Engineer: The target is an ArnR1-like winged helix-turn-helix domain-containing protein from unclassified Theionarchaea, possibly just one domain of it: MAQKRRLRILAGRVATREILETIVESERAQYKDFIGYASISSINLRLREMETCGLIEHHMSREEKREEWYTPTEAGIQFSKQLKQIDELDERISQE

The starting binder is an antibody Fv: VH: QVQLQQSGPELVKPGASVKMSCKASGYDFTIKYIGWVKQRTGQGLEWIGEIIFKNDDTYYNEKFKDKATLTADKSSNTAYMQLSSLTSEDSAVYFCARWRAIEGYAFVYWGQGTTVTVSS VL: DIELTQSPASLSASVGETVTITCRASGNINGYLAWYQQKQGKSPQLLVYKASNLMDGVPSRFSGSGSGTQYSLKINSLQPEDFGSYYCQHAYGLYSTTFGGGTKLEIK

In silico complex, binder last:
Amino acid sequence: MAQKRRLRILAGRVATREILETIVESERAQYKDFIGYASISSINLRLREMETCGLIEHHMSREEKREEWYTPTEAGIQFSKQLKQIDELDERISQE
Amino acid sequence: QVQLQQSGPELVKPGASVKMSCKASGYDFTIKYIGWVKQRTGQGLEWIGEIIFKNDDTYYNEKFKDKATLTADKSSNTAYMQLSSLTSEDSAVYFCARWRAIEGYAFVYWGQGTTVTVSS
Amino acid sequence: DIELTQSPASLSASVGETVTITCRASGNINGYLAWYQQKQGKSPQLLVYKASNLMDGVPSRFSGSGSGTQYSLKINSLQPEDFGSYYCQHAYGLYSTTFGGGTKLEIK
């Protein structure tokens, strides 16, 4: 059975583009890099949703020295490209 | 295709400083950073540190904090490493390299190396 | 900080033999281990990333394996062009990376 179309839903959610683009472009993003894209609760929910969809990976280091960061997956990179293509199309349509 | 072109060999005296360059070219310059690696003749590889072009953030191996200074020029896509207070232990080949997250931060692209010789 | 202990430091083998190089991490690196080949006078070349994935163009006689703290690089049917030095490397952690001490492989 194919997975639900969670990507369609996620593409319309606040901060999805900004958070995913930040992770894909930096390849090693920290939580502080997302501050300001939306409310804290929205950012936290998006991160969980993107991880669940397999678009990003969440990493934590050794317990005595806490490091936390996010990396893209292959699917996350592709989804980010597709979101950019949608934005480009929107720009072309609005200019016509 | 990312290519890393390093500056030529350096012959320097003890106590001096040297500055070498690493120019990045190719597609996909959206996220730019350069790591630096030392290798003495017949010895292994040592990570020196890295610089993030976007904001000039630097991260150093503690061993090299007082030896190396990393800088970058975004307009020329060039990273620089300056080594100070040179001793014979600084005689080595110095590589610049770039990792990618998909390869688990492995260094996929390497420069050809810059040889530094500190003569007594 | 995570240390890598690579063994053996040197290895002599004949063409056609199978050799194994090991890399032990002082803590769990979650499969974020790479293997490099370096020929004398050249830059290192990435062979294996994320423990077991071969880079494009690397001969299939090379294979990587391992998880947690224990990792290996195996070279089946050793060829003359496999002579050189081999290094493991980890980068699991924020801006933290280390190389193993290296293995010099000499062909008899």

Where is the site?

Analyst: It spans the target's V24 to R28 and Q30, strand and loop residues from E57 to T73, and the helical E74 and I77. Every structure and outcome here is computed by prediction, and none comes from a binding measurement. Binder residues carry VH or VL, with sequential numbering along each chain. The starting design, which has no reliable pose on the target, is our first template, meaning the best design so far.

Engineer: The first candidate is VL Y92P, in CDR-L3. How does it fare?

Analyst: It is predicted to impair binding. Neither version is placed with confidence, so contacts cannot say why. Proline removes an aromatic ring and restricts the backbone, and either could matter.

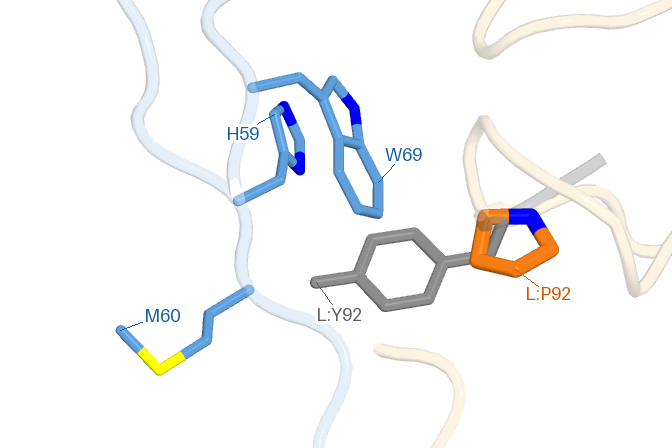
VL Y92P, with the old side chain gray, the new one orange, and target H59, M60 and W69 blue. Throughout, dashed lines are the polar contacts of just the one model drawn; the discussion ignores those that don't recur across predictions.

Engineer: What about VL L94F, in the same loop?

Analyst: That is a poorer predicted binder, again without a dependable pose. Phenylalanine is hydrophobic like leucine but larger and flatter, so shape may be the difficulty.

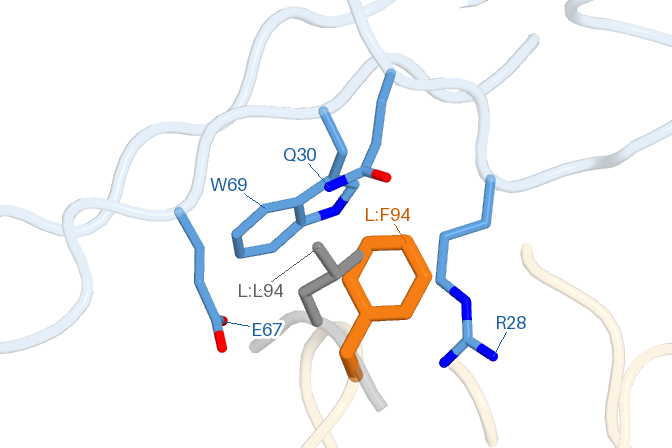
VL L94F with target R28, Q30, E67 and W69.

Engineer: And VL S96L, further along CDR-L3?

Analyst: It is predicted to diminish binding. A small polar side chain becomes a bulkier, greasy one, but with both poses uncertain I cannot point to a clash.

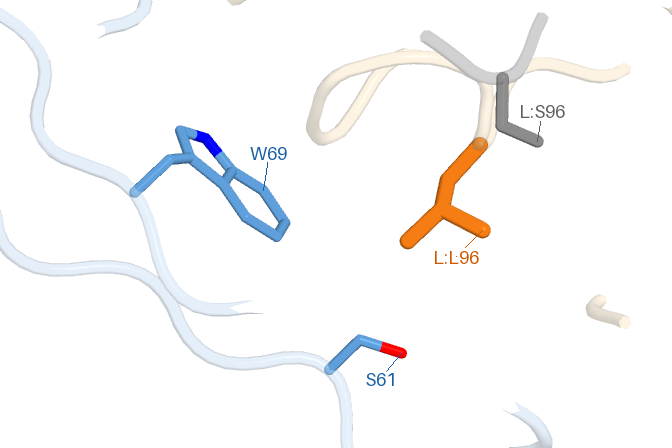
VL S96L with target S61 and W69.

Engineer: What does VH A101P do in CDR-H3?

Analyst: Predicted binding is impaired. Proline removes a backbone NH and may restrict the loop unfavorably, though neither complex is defined well enough to show that.

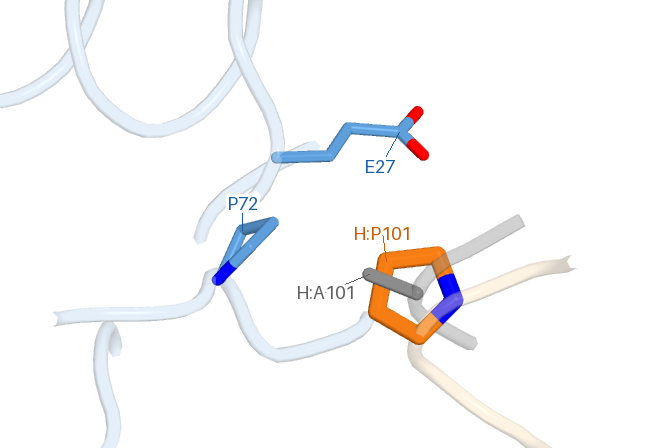
VH A101P with target E27 and P72.

Engineer: Back in CDR-L3, how does VL L94S compare?

Analyst: It makes a poorer predicted binder, with placement still unresolved. Since both a larger aromatic and a small polar residue fall short, leucine's medium-sized, branched shape may suit this position.

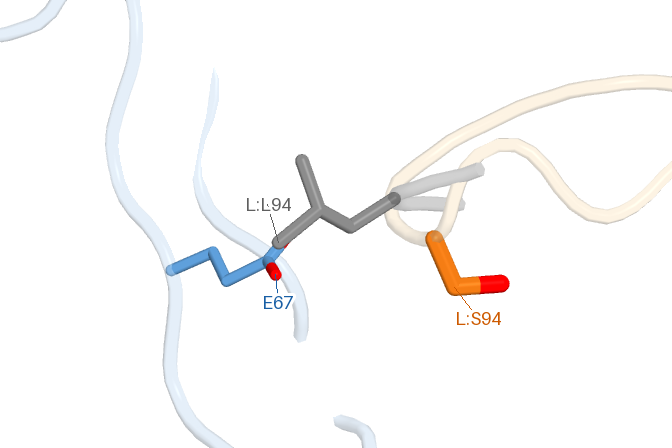
VL L94S with target E67, the old binder superimposed on the new pose.

Engineer: What happens with VL Y32P, in CDR-L1?

Analyst: The mutation is predicted to diminish binding. There are no trustworthy contacts to compare, but the loop may tolerate proline's rigidity poorly.

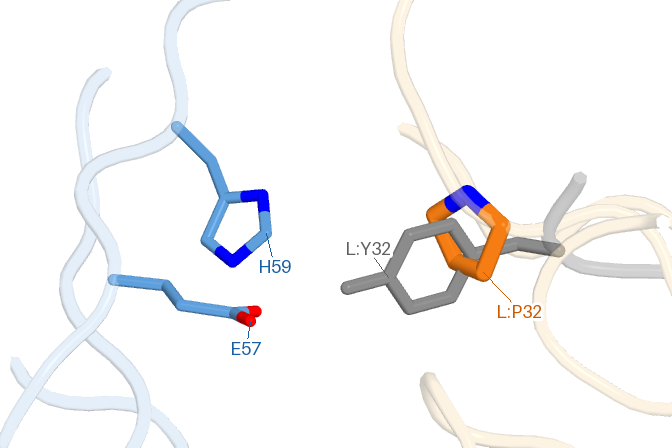
VL Y32P with target E57 and H59.

Engineer: And VH I31D, in CDR-H1?

Analyst: Predicted binding is essentially unchanged. Trading a hydrophobic side chain for an acid leaves the pose unsettled, and the starting design remains the template.

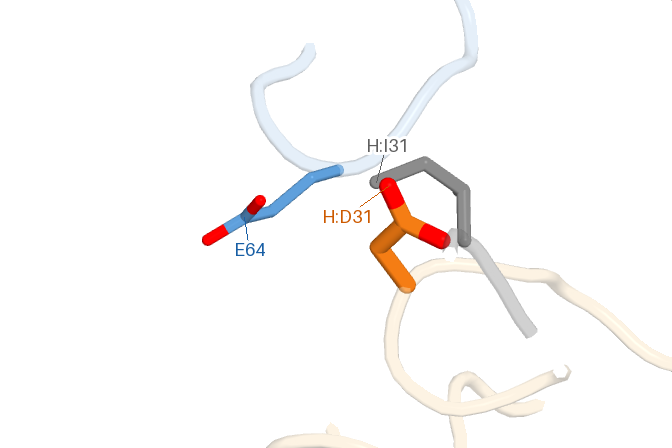
VH I31D with target E64, the old binder superimposed on the new pose.

Engineer: How about VH E103F, in CDR-H3?

Analyst: This is predicted to improve binding, and it becomes the template. The binder now takes a definable position, yet VH F103 makes no consistent contact with the target. The benefit is presumably indirect. Removing a negative charge may ease the approach to a site rich in glutamates, or the ring may favor a different loop shape.

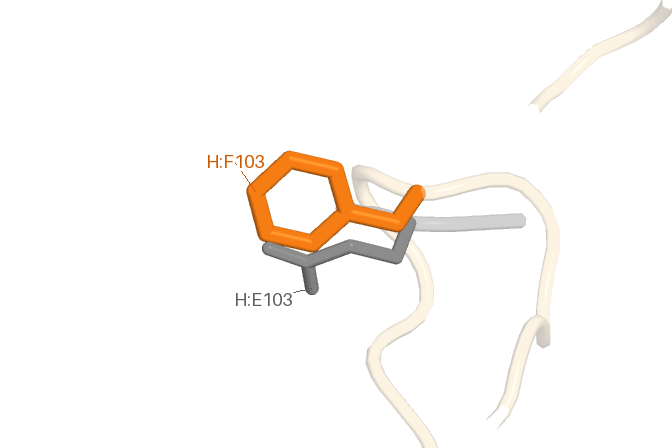
VH E103F, with no target residue near enough to draw.

Engineer: What does VL Y95F do in CDR-L3?

Analyst: It is predicted to impair binding, so tyrosine stays. Either ring rests against target R28. The candidate even adds hydrogen bonds elsewhere, from VL Y32 to target E57 and from VL Y92 to the backbone of target M60. The missing hydroxyl seems to matter, but the contacts do not explain how.

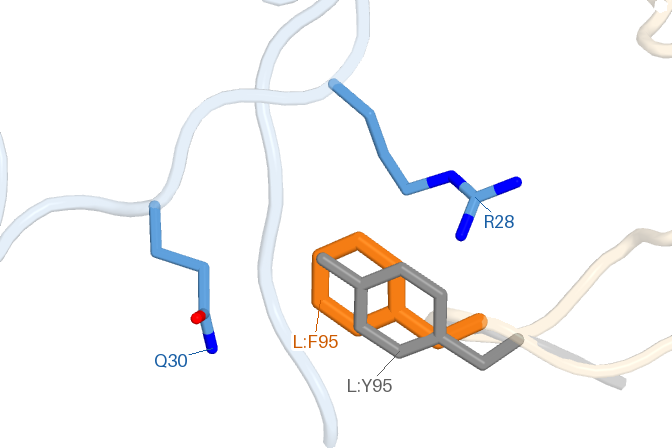
VL Y95F with target R28 and Q30.

Engineer: And VL Y92N, in that loop too?

Analyst: That candidate is a poorer predicted binder. The template's tyrosine lies against target H59 and W69, whereas asparagine leaves the pose uncertain. A short amide probably cannot replace a broad ring against those aromatic side chains.

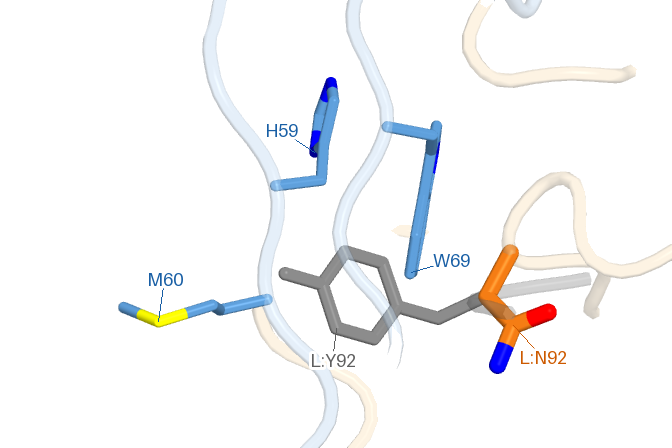
VL Y92N with target H59, M60 and W69.

Engineer: How does VL Y32Q fare in CDR-L1?

Analyst: It is predicted to boost binding and joins VH E103F in the template. Tyrosine only grazes target E57 and H59, and glutamine just brushes H59. The gains appear elsewhere: VL K50 forms a salt bridge with target E57, VL I2 meets target E63, and VH Y105 hydrogen-bonds to the backbone of target E27. Perhaps the slimmer, flexible side chain lets the Fv settle differently without the backbone constraint that proline imposes here.

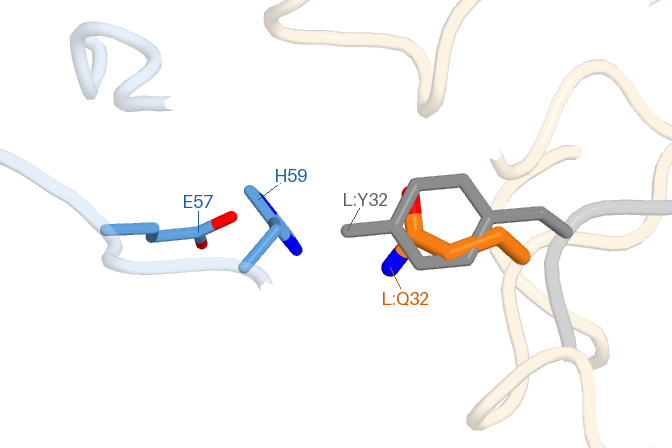
VL Y32Q with target E57 and H59.

Engineer: What about VL A91P, in CDR-L3?

Analyst: It is predicted to impair binding severely. Alanine has no lasting contact with the target, yet with proline the binder loses its defined pose. I infer a distortion of the loop that presents the neighboring VL Y92.

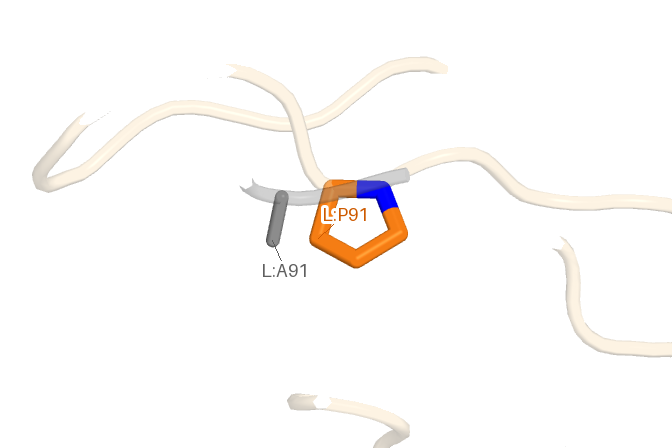
VL A91P, with no target residue within drawing range.

Engineer: And VL Y92F, next door?

Analyst: It is a far poorer predicted binder. In this template, tyrosine sits against target H59 and W69 and hydrogen-bonds to the backbone of target M60. Phenylalanine keeps target W69 and picks up S61, but loses H59 and the hydrogen bond. Together with the proline and asparagine results, that suggests both ring and hydroxyl are useful.

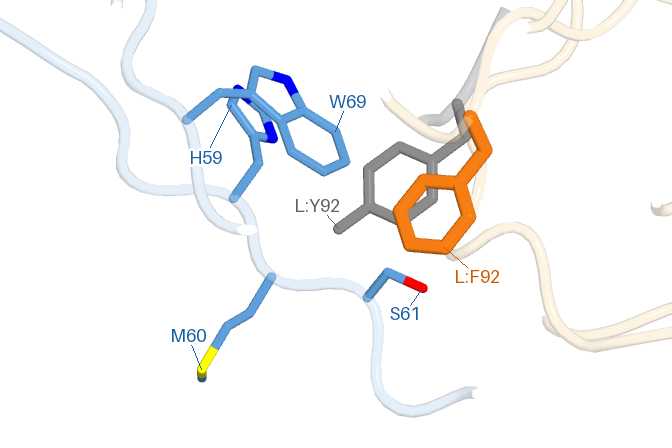
VL Y92F with target H59, M60, S61 and W69.

Engineer: What comes of VL Y95G, also in CDR-L3?

Analyst: Predicted binding is greatly diminished, and the template stands. Glycine removes the ring that lies against target R28, and the pose becomes unreliable. Aromatic faces pair well with arginine's flat charged group, so lost packing is a plausible cause, as is a floppier loop.

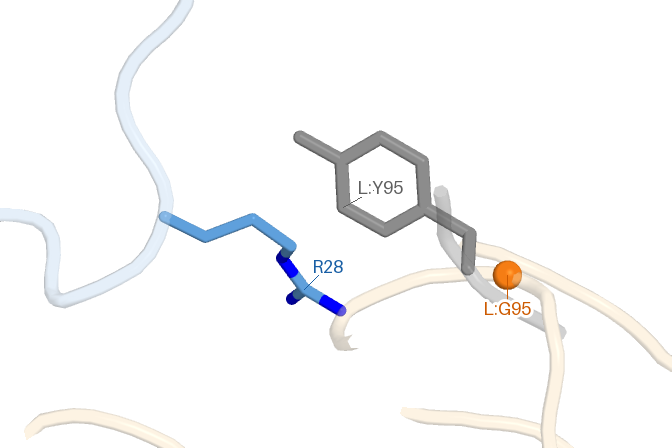
VL Y95G with target R28, the variant superimposed on the earlier design's pose.

Engineer: How does VH Y105E do in CDR-H3?

Analyst: It is a better predicted binder and becomes the template. Tyrosine hydrogen-bonds to the backbone of target E27 and leans on target R28 and T71. Glutamate exchanges those contacts for a hydrogen bond to target W69, whose indole NH is a natural partner for a carboxylate. VH A101 also comes to rest against target P72. The new bond, a reseated loop, or both may outweigh the loss of the ring.

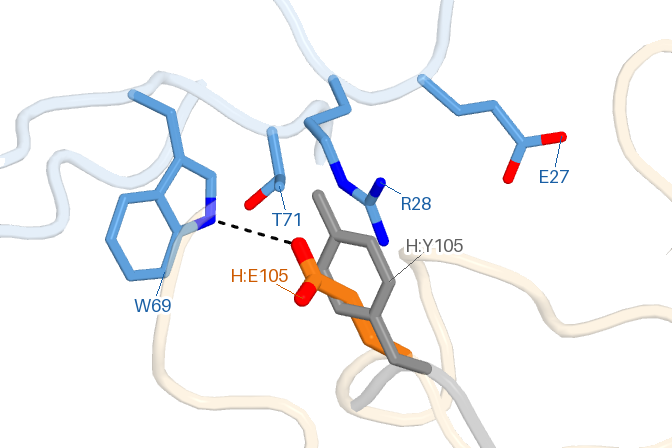
VH Y105E with target E27, R28, W69 and T71.

Engineer: And VL S96P, in CDR-L3?

Analyst: That is predicted to diminish binding, so serine stays. Neither residue steadily engages the target, but VL Y92 loses its contact with target H59. Since leucine also does worse here, serine may help the loop hold its shape.

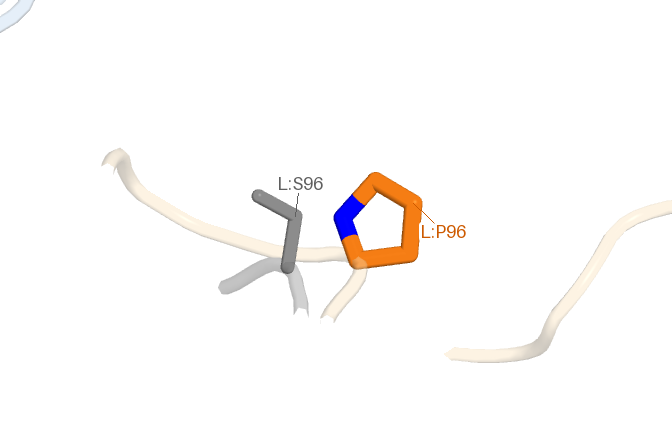
VL S96P, with no target residue close enough to show.

Engineer: What does VH K32R do in CDR-H1?

Analyst: It leaves predicted binding about level, and the template keeps lysine. Lysine hydrogen-bonds to the backbone of target V24 and E25, lies against E25, and forms a salt bridge with target E27. Arginine retains the charge but holds no stable contact. The contacts do not explain why that loss costs so little.

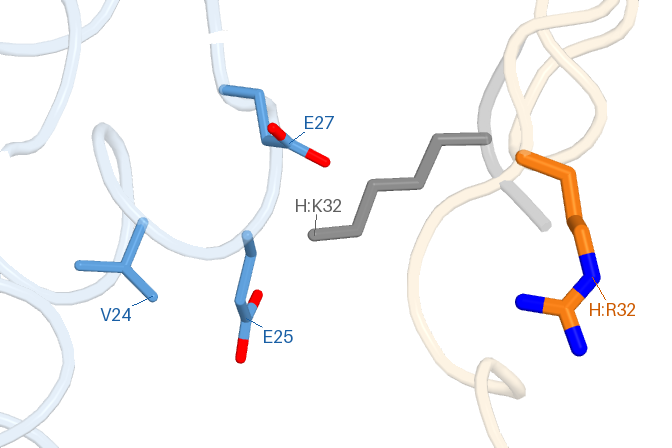
VH K32R with target V24, E25 and E27.

Engineer: How about VH I102V, in CDR-H3?

Analyst: It makes no appreciable difference to predicted binding, so isoleucine stays. Both branched side chains nestle against target T73 and E74, which suggests that isoleucine's extra carbon adds little.

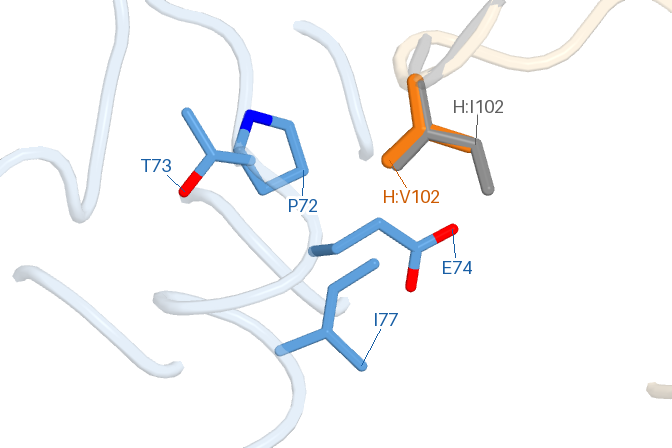
VH I102V with target P72, T73, E74 and I77.

Engineer: Which design comes out best overall?

Analyst: The template carrying VH E103F, VL Y32Q and VH Y105E. It is a far better predicted binder than the start, although confidence in its interface is only moderate.

Its sequence is: VH: QVQLQQSGPELVKPGASVKMSCKASGYDFTIKYIGWVKQRTGQGLEWIGEIIFKNDDTYYNEKFKDKATLTADKSSNTAYMQLSSLTSEDSAVYFCARWRAIFGEAFVYWGQGTTVTVSS VL: DIELTQSPASLSASVGETVTITCRASGNINGQLAWYQQKQGKSPQLLVYKASNLMDGVPSRFSGSGSGTQYSLKINSLQPEDFGSYYCQHAYGLYSTTFGGGTKLEIK

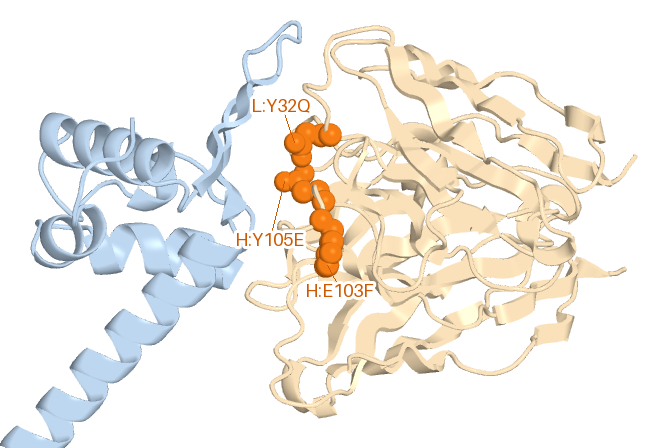
The whole final complex, with the target pale blue, the binder pale orange, and side chains that differ from the start as orange spheres.

Engineer: What does this target want from a binder?

Analyst: The predictions favor aromatic and hydrophobic packing from CDR-L3. That means tyrosine at VL 92 against target H59, M60 and W69, and tyrosine at VL 95 against target R28. Both do better with their hydroxyls, although the hydrogen bond to target M60 is absent from the final model. Leucine at VL 94 fits against target R28, Q30, E67 and W69, and its backbone hydrogen-bonds to E67.

Around that patch, the modelled charges are complementary. VH K32, R98 and R100 pair with target E27, VH E50 with target R28, and VL K50 with target E57. VH Y33 adds packing and a hydrogen bond at target S26, while VH W99 covers target E27 and R28. Of these binder positions, only VH 32 is probed by a mutation, and it tolerates arginine.

In CDR-H3, the predictions favor alanine at VH 101 against target E27, T71 and P72, isoleucine or valine at VH 102, and glutamate at VH 105 as a partner for target W69. They also prefer phenylalanine over glutamate at VH 103 and glutamine over tyrosine at VL 32, apparently for indirect reasons.

They disfavor proline at VL 32, 91, 92 and 96 and at VH 101, trimming either CDR-L3 tyrosine, phenylalanine or serine at VL 94, and leucine in place of the small VL S96.